# Reshaping a nanobody against D,D-heptose 1,7-bisphosphate phosphatase

The nanobody covers a patch of helices and adjoining loops on bacterial D,D-heptose 1,7-bisphosphate phosphatase, where charged side chains mingle with aromatic and aliphatic ones.

Target sequence: MMKKTIFLDRDGVISKYYPGDWTKKWKEFSFLPGVKDALEKLTRANYQIVIISNQAGVSKGLFGLKALRKITKRMKEELRKSGGRIKKVYYCPHQDEDNCSGRKPKVGLFKKAEKDLGYINFEQTFFVGDSEIDILAGKNIGTKTILVLTGKIKSKEETKNWQKQLDYVTTDLPSAVEIILNPPSS

Starting nanobody: QVQLVETGGGLVQAGGSLRLSCAASGNTFGLIHMGWYRQAPGKQRELVAAISSDGATGYADSVQGRFTISRDNAKNAVYLQMNSLTPEDTAVYFCNARVLGASPYAGAKTYWGQGTQVTVSS

Predicted structure:
């Protein structure tokens, strides 16, 4: 039986985005409005929720893997209290010059998720992100793509040069989840 | 460009077996998935079975336990062993391949074979 999977970025989708900076400890992590309920809805609809996030702050020495694991553990605990269940979280801790195959827009972490979780029909799933890098990663591995405006990109007009790569633009993750659960007929 | 060639379709009695084969040729760099879809008359094309380059498999619920997909990476070939066939399995079966784009802006591409008829008589 093939399970339904959804791919999400973390910063600017689930949690507050800090321009030019990172969430380096738990007290800097805040859920964006409506995210806990949105993730509960996906969980109740039997989606495997997979997070794929670039975290170059680690290789830049701004925080360590232990801090990243602590943030992740607490995030998952808070979501569980609201009924949301994250299946796996994948981080790339590297910078661009490290040439890591897991750093978005490269797709190595999507392939790792498939190796860990079983076959994923990428063309039948979504990647929800807040930046061009996310949308290009989704396009490259072949997901449908949803841009939210709660992170790096604040308006649809900022997408002029790459909007052909977008399947949907929504205000936030709750709105993206409505698309995922009730896809428009075409 | 990738070309897909299916073989192995035909007529079989209910309860019988068939084995489909598909080989990919052309520019197969970046090939990540191969699989089978089917389309019965008046119905939409549906996924039957798929396999990743790392060997991860997926099956539609209607064929789980009866069909087995396998692959030969050296030949870029995929095989579908279909056992315990029923008339509901009657359809055109299409081989499918998914290839990563050369760059993120190119996107992933999906290629289809011409299809092979499978007919299961009662």
């Amino acid at each position: 039986m093939m399970k339904k999977t959804i791919f999400l970025d973390r910063d600017g989708v689930i949690s507050k985005y800090y321009p030019g900076d990172w969430t380096k400890k738990w007290k800097e992590f805040s859920f964006l409005p409506g995210v806990k309920d949105a993730l509960e809805k996906l969980t109740r609809a039997n989606y495997q929720i997979v997070i794929i996030s670039n975290q170059a702050g680690v290789s830049k020495g701004l925080f360590g893997l232990k801090a990243l694991r602590k943030i992740t553990k607490r995030m998952k605990e808070e979501l569980r209290k609201s009924g949301g269940r994250i299946k796996k979280v994948y981080y790339c801790p590297h910078q661009d010059e490290d040439n890591c195959s897991g750093r978005k827009p490269k797709v190595g972490l999507f392939k790792k998720a498939e190796k860990d979780l079983g076959y994923i029909n990428f063309e039948q799933t979504f990647f929800v992100g807040d930046s061009e890098i996310d949308i290009l990663a989704g396009k490259n591995i072949g997901t449908k793509t949803i841009l939210v405006l709660t992170g790096k990109i604040k308006s649809k007009e900022e997408t002029k040069n790459w909007q052909k790569q977008l399947d949907y633009v929504t205000t936030d993750l709750p709105s993206a989840v409505e698309i995922i659960l009730n896809p428009p007929s075409s | 460009q990738v070309q897909l060639v299916e073989t192995g379709g035909g007529l079989v009695q209910a309860g019988g077996s068939l084995r489909l084969s598909c080989a990919a040729s052309g520019n197969t760099f970046g090939l990540i998935h191969m699989g089978w879809y089917r389309q019965a008359p008046g119905k939409q094309r549906e996924l039957v079975a798929a396999i990743s380059s790392d060997g991860a498999t997926g099956y539609a619920d209607s064929v789980q336990g009866r069909f087995t997909i396998s692959r030969d990476n050296a030949k870029n070939a995929v095989y579908l062993q279909m056992n315990s066939l029923t008339p509901e399995d009657t359809a055109v079966y299409f081989c499918n391949a998914r290839v990563l784009g050369a760059s993120p802006y190119a996107g992933a591409k999906t290629y289809w074979g011409q299809g092979t008829q499978v007919t299961v008589s009662s």

All structures and binding effects here are computed, not measured. Numbering runs sequentially along each chain, without an antibody scheme, and residues belong to the binder unless marked as the target's. Each variant is built on and compared with the reference, the best design so far.

## Arg98Met and Leu100Ile

Do Arg98Met and Leu100Ile affect binding? They seem to: predicted binding improves, and this variant becomes the reference.

In CDR3, Met98 gives up arginine's salt bridge to target Glu123 and hydrogen bond to target Gly142, and rests against target Phe122 and Glu123. Ile100 makes lighter contact than leucine did, but Gly101 gains a backbone hydrogen bond with target Asn140, and Ile32 meets target Phe122. A better-seated loop may outweigh the lost bonds.

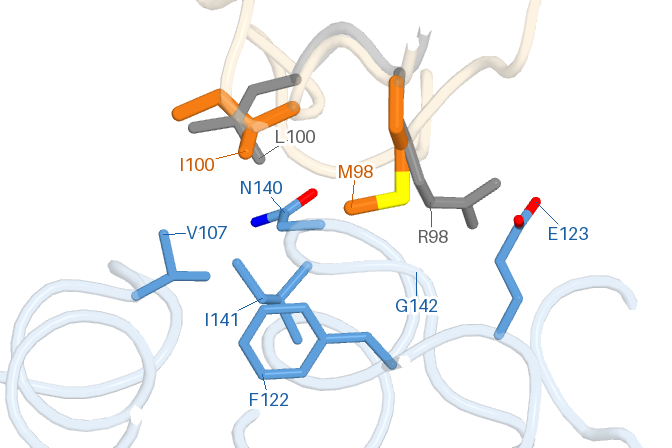
Arg98Met and Leu100Ile near target Val107, Glu123 and Ile141, with old side chains gray, new ones orange and target residues blue. In every panel, a dashed line is a polar contact in that particular model; some don't hold up in repeat predictions, and the text doesn't count them.

## Ser53Asp and Tyr59Phe

Do Ser53Asp and Tyr59Phe enhance binding? Yes, they are predicted to, and both carry forward.

In CDR2, Ser53 has no lasting contact, whereas Asp53 forms a salt bridge with target Lys111. Position 59 only grazes the target's N-terminus either way, so the charge pair is the likelier, though unproven, cause.

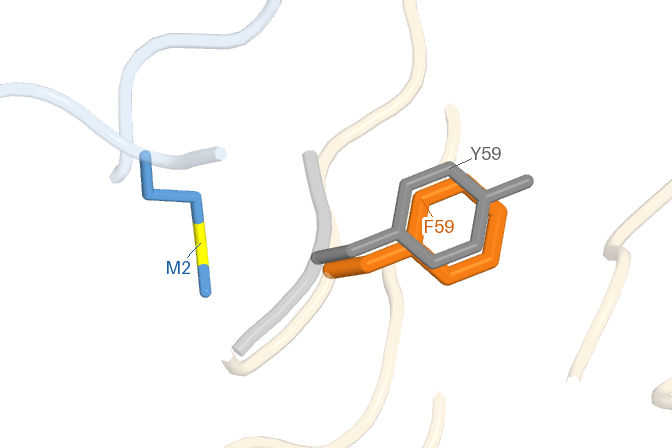
Tyr59Phe beside target Met2.

## Tyr105Gly and Gly107Asp

Are Tyr105Gly and Gly107Asp likely to make the binder stickier? No, predicted binding is about the same, and the reference stays.

Removing the CDR3 ring loses its packing against target Leu136, and Asp107 merely brushes target Lys139. New contacts elsewhere, including a backbone hydrogen bond between Thr57 and target Tyr119, may compensate.

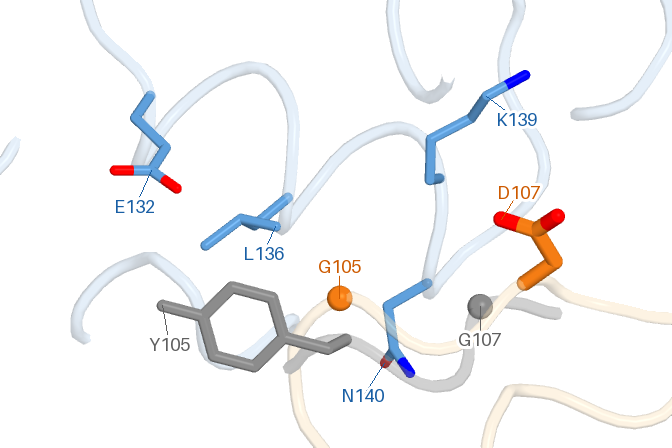
Tyr105Gly and Gly107Asp with target Glu132, Leu136 and Lys139.

## Gly58Ser and Thr110Pro

Is the variant with Gly58Ser and Thr110Pro worse than the reference? Yes, it is computed to be worse, and is dropped.

Ser58 in CDR2 gains packing against target Tyr119, but Leu47 loses its hold on target Met2. In CDR3, proline lacks threonine's hydrogen-bond donors and forfeits the bond to target Glu123, a plausible cost.

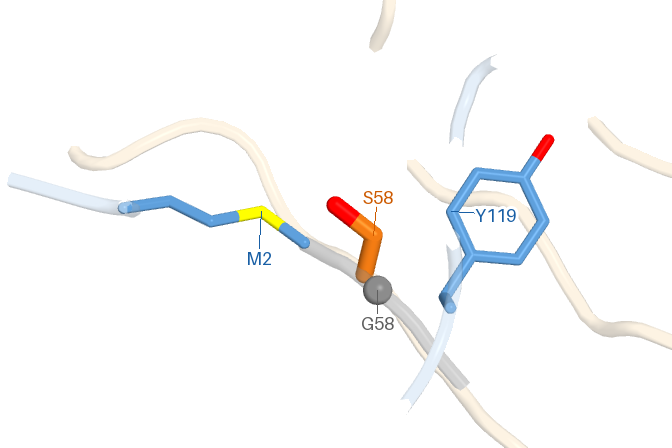
Gly58Ser with target Met2 and Tyr119.

## Gly58Tyr and Ala108Ile

Is complex formation favored or disfavored by Gly58Tyr and Ala108Ile? Strongly disfavored in the prediction, so neither is kept.

In the reference, Gly58 lies near target Met2 and Tyr119, and Ala108 bonds backbone to backbone with target Lys139. Bulkier residues might crowd these spots, but the variant cannot be placed reliably enough to tell.

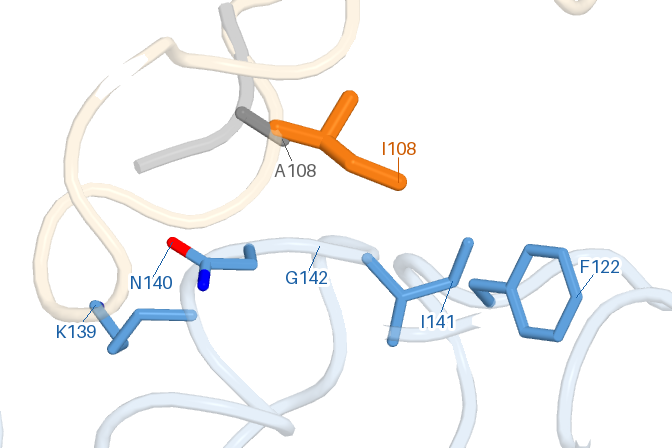
Ala108Ile, laid onto the earlier design's pose, near target Lys139 and Asn140.

## Phe29Lys, Ile32Tyr, Ala56Val and Ala102Leu

Does the binder gain or lose affinity with Phe29Lys, Ile32Tyr, Ala56Val and Ala102Leu? It gains predicted affinity, and all four changes enter the reference.

In CDR1, Tyr32 keeps isoleucine's contact with target Lys111, trades target Phe122 for Ile141, and adds a hydrogen bond to target Glu114. The larger Val56 extends its packing from target Gly118 and Tyr119 to Glu114. Positions 29 and 102 make no stable contact before or after, which points toward 32 and 56 without isolating either.

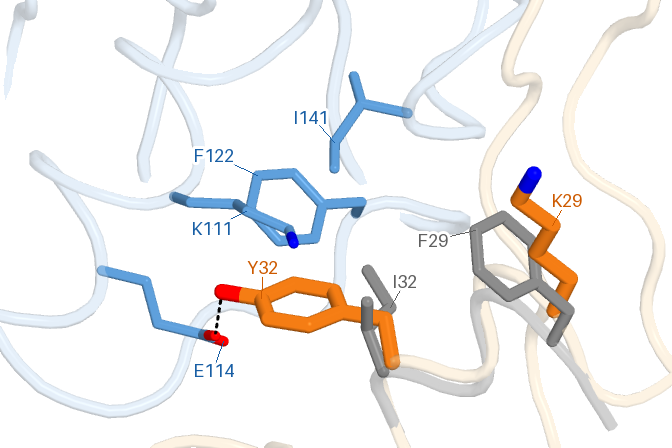
Ile32Tyr and Phe29Lys, with target Lys111, Glu114, Phe122 and Ile141.

## Ser52Tyr and Gly101Ala

Do Ser52Tyr and Gly101Ala affect binding? They seem to: modelled binding weakens sharply, and the reference stands.

No dependable complex emerges. Tyrosine may not fit where Ser52 skims target Glu114, and alanine may restrict the backbone shape that lets Gly101 bond with target Asn140.

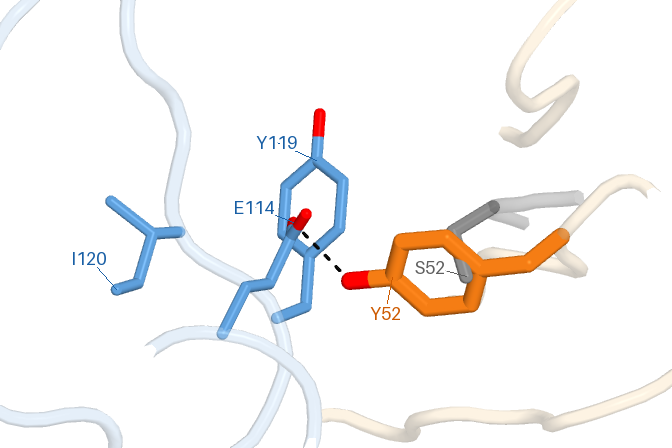
Ser52Tyr with target Glu114, Tyr119 and Ile120.

## His33Arg and Phe59Trp

Do His33Arg and Phe59Trp enhance binding? No, predicted binding is essentially unaltered, and they are not adopted.

In CDR1, Arg33 replaces histidine's hydrogen bond to target Glu114 with a salt bridge and bonds to the backbone of target Ile120. Lost packing, including Tyr32 against target Ile141 and Ala50 against target Tyr119, may cancel those gains. Position 59 remains peripheral.

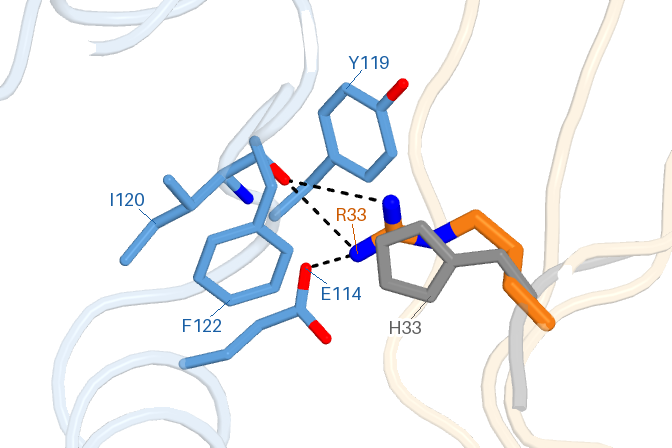
His33Arg with target Glu114, Tyr119, Ile120 and Phe122.

## Tyr105Lys and Ala108Pro

Are Tyr105Lys and Ala108Pro likely to make the binder stickier? No, it is expected to be far less sticky, so both are discarded.

Lys105 loses tyrosine's contacts with target Glu132 and Leu136. Pro108, which has no amide hydrogen, meets target Gly142 but loses the backbone bond with target Lys139. The Asp53 salt bridge also disappears. Since an earlier variant tolerates losing Tyr105, proline is the stronger suspect, though lysine may contribute.

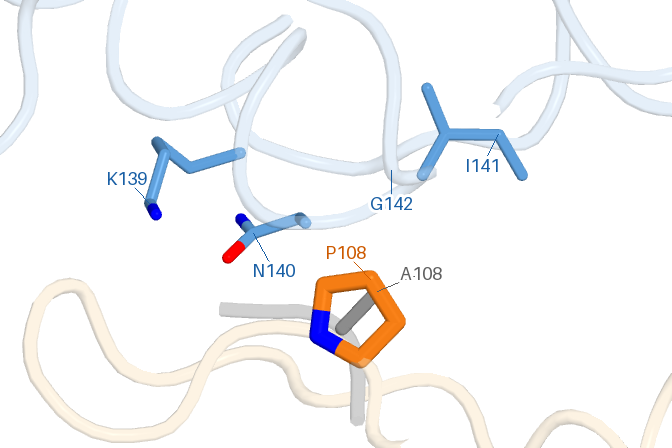
Ala108Pro with target Lys139 through Gly142.

## His33Tyr, Ile100Leu, Ser103Glu and Pro104Val

Is the variant with His33Tyr, Ile100Leu, Ser103Glu and Pro104Val worse than the reference? Yes, far worse by prediction, and it is set aside.

Tyr33 preserves histidine's contacts, while Leu100 shifts from target Val107 to Ile141. Positions 103 and 104 both lose backbone hydrogen bonds to target Asn140, and 104 leaves target Pro105. This loosening of CDR3 probably contributes.

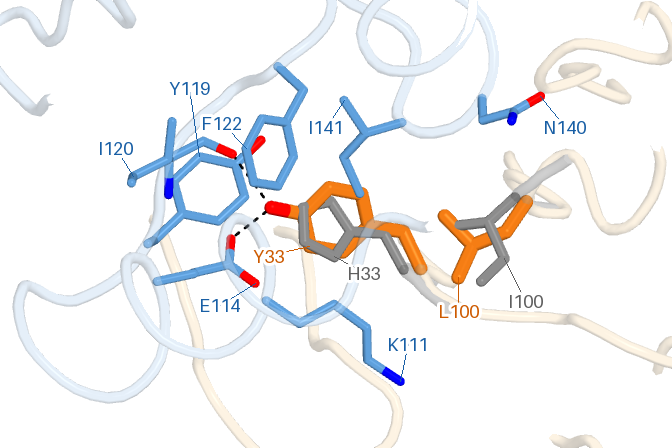
His33Tyr and Ile100Leu with target Glu114, Tyr119, Asn140 and Ile141.

## His33Tyr, Ser52Lys, Ile100Ser and Gly101His

Do His33Tyr, Ser52Lys, Ile100Ser and Gly101His favor or disfavor complex formation? They are predicted to disfavor it heavily, and none is retained.

The binder's placement is too uncertain to read contacts from. Serine offers less nonpolar surface than Ile100 presents to target Val107, and two small residues grow bulky, so several causes are possible.

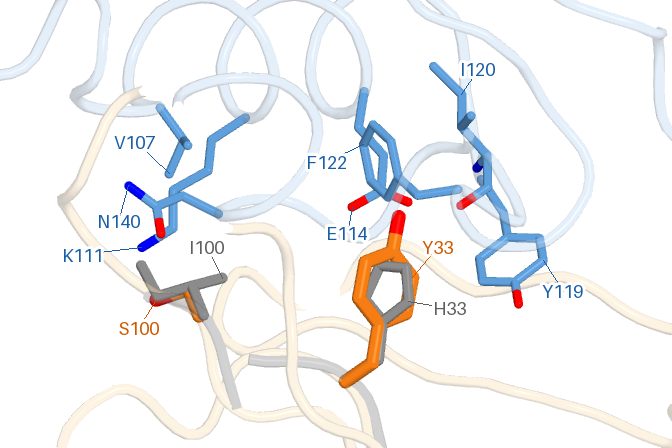
His33Tyr and Ile100Ser, laid onto the earlier design's pose, near target Val107, Glu114 and Tyr119.

## His33Ala, Thr57Leu, Gly101Asn and Gly107Glu

Is affinity gained or lost with His33Ala, Thr57Leu, Gly101Asn and Gly107Glu? Computed affinity falls steeply, leaving the reference in place.

Without a trustworthy structure, the reasons are conjecture. Alanine removes the ring lying against target Glu114, Tyr119 and Phe122, and both replaced glycines bond through their backbones to target Asn140 in the reference. Thr57 has little contact to lose.

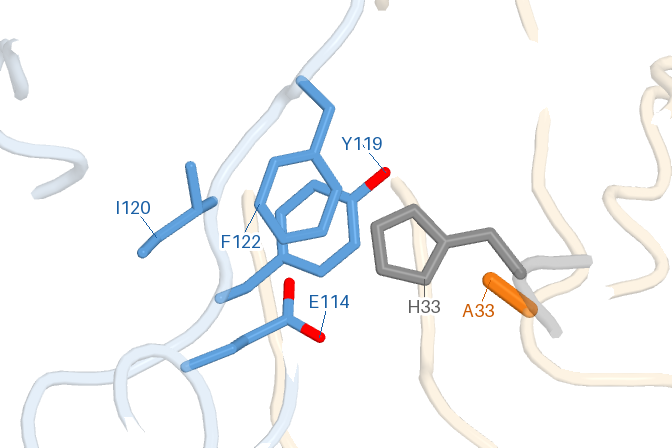
His33Ala with target Glu114, Tyr119 and Phe122.

## His33Lys and Ile100Leu

Do His33Lys and Ile100Leu alter binding? Apparently: predicted binding weakens, and neither carries forward.

Lys33 forms a salt bridge with target Glu114, and Leu100 reaches target Ile141 as well as Val107. However, Ser103 and Pro104 lose their hydrogen bonds to target Asn140, suggesting that the local gains come at the expense of CDR3's fit.

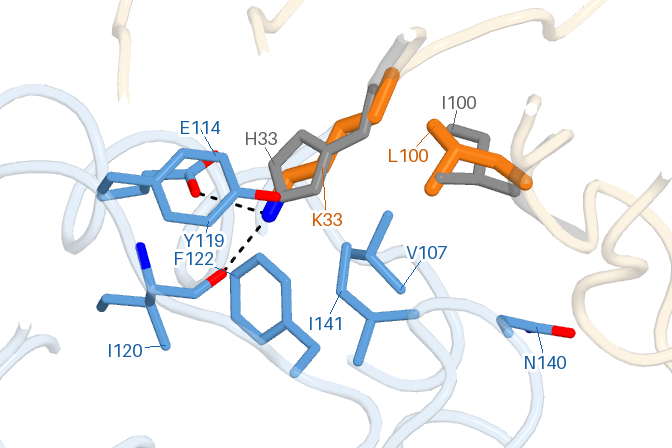
His33Lys and Ile100Leu with target Val107, Glu114, Asn140 and Ile141.

## His33Trp and Phe59Leu

Do His33Trp and Phe59Leu enhance binding? No, they reduce modelled binding, so the reference holds.

Trp33 keeps the hydrogen bond to target Glu114 but loses packing against target Phe122, perhaps because the larger ring fits less well. Leu59 stays marginal, while nearby Asp61 loses its hydrogen bond to target Met1.

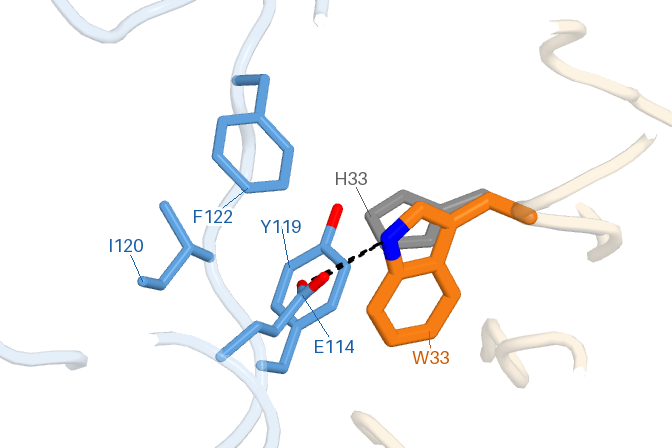
His33Trp with target Glu114, Tyr119 and Phe122.

## Tyr32Gln, Phe59Leu, Gly101Ala and Ser103Asp

Are Tyr32Gln, Phe59Leu, Gly101Ala and Ser103Asp likely to add stickiness? No, the variant is predicted to be much less sticky, and is dropped.

Gln32 hydrogen-bonds to target Lys111 but loses tyrosine's packing and its bond to target Glu114. Positions 101, 103 and 107 all lose backbone bonds to target Asn140, while Leu59 alters little. Either loop's losses could explain the decline.

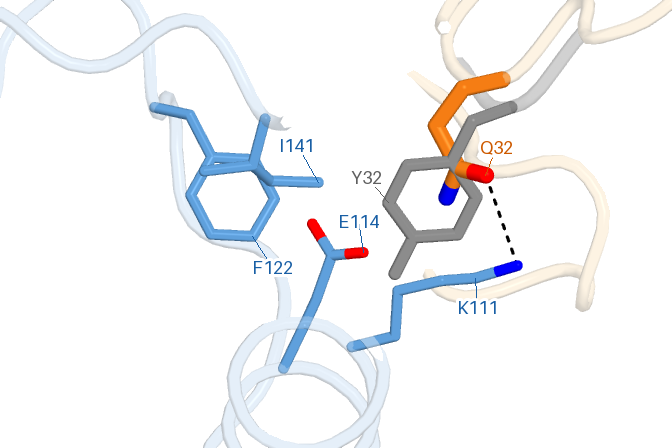
Tyr32Gln with target Lys111, Glu114 and Ile141.

## Tyr32Asn and Ser52Pro

Does the binder gain or lose affinity with Tyr32Asn and Ser52Pro? It loses a great deal of predicted affinity, and neither change is kept.

Asn32 only skims target Lys111 and Ile141 and seems too short to bond with target Glu114. Pro52 now presses against that glutamate, while His33 no longer does, possibly because proline reshapes CDR2.

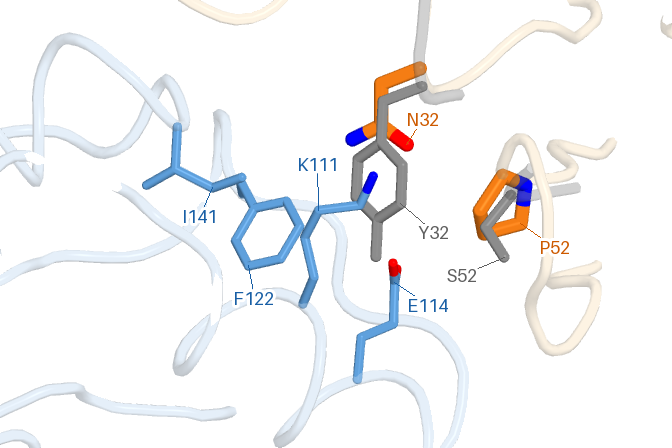
Tyr32Asn and Ser52Pro with target Lys111, Glu114 and Ile141.

## The resulting design

The best design carries Phe29Lys, Ile32Tyr, Ser53Asp, Ala56Val, Tyr59Phe, Arg98Met, Leu100Ile and Ala102Leu. It is predicted to bind far better than the start, with a confidently modelled interface.

Final sequence: QVQLVETGGGLVQAGGSLRLSCAASGNTKGLYHMGWYRQAPGKQRELVAAISDDGVTGFADSVQGRFTISRDNAKNAVYLQMNSLTPEDTAVYFCNAMVIGLSPYAGAKTYWGQGTQVTVSS

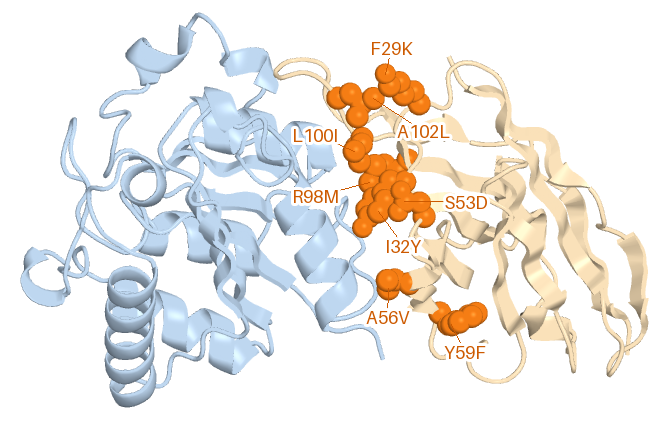
The final complex, with the target pale blue, the binder pale orange and side chains that differ from the start as orange spheres.

## What does this target want from a binder?

Around target Lys111, Glu114 and Tyr119, the predictions favor rings that both pack and hydrogen-bond, as Tyr32 and His33 do, with an acidic residue at 53 and a compact nonpolar one at 56. Arginine appears tolerable at 33, but a salt bridge there brings no evident gain.

In CDR3, they favor nonpolar Met98 and Ile100, a hydrogen bond from Thr110 to target Glu123, and a loop whose backbone grips target Lys139 and Asn140 through Gly101, Ser103, Pro104, Gly107 and Ala108.

Because the changes come in groups, individual effects remain inferences. Still, the predictions argue against replacing Gly101, enlarging Ser52, Gly58 or Ala108, shortening Tyr32, or putting proline at 52, 108 or 110.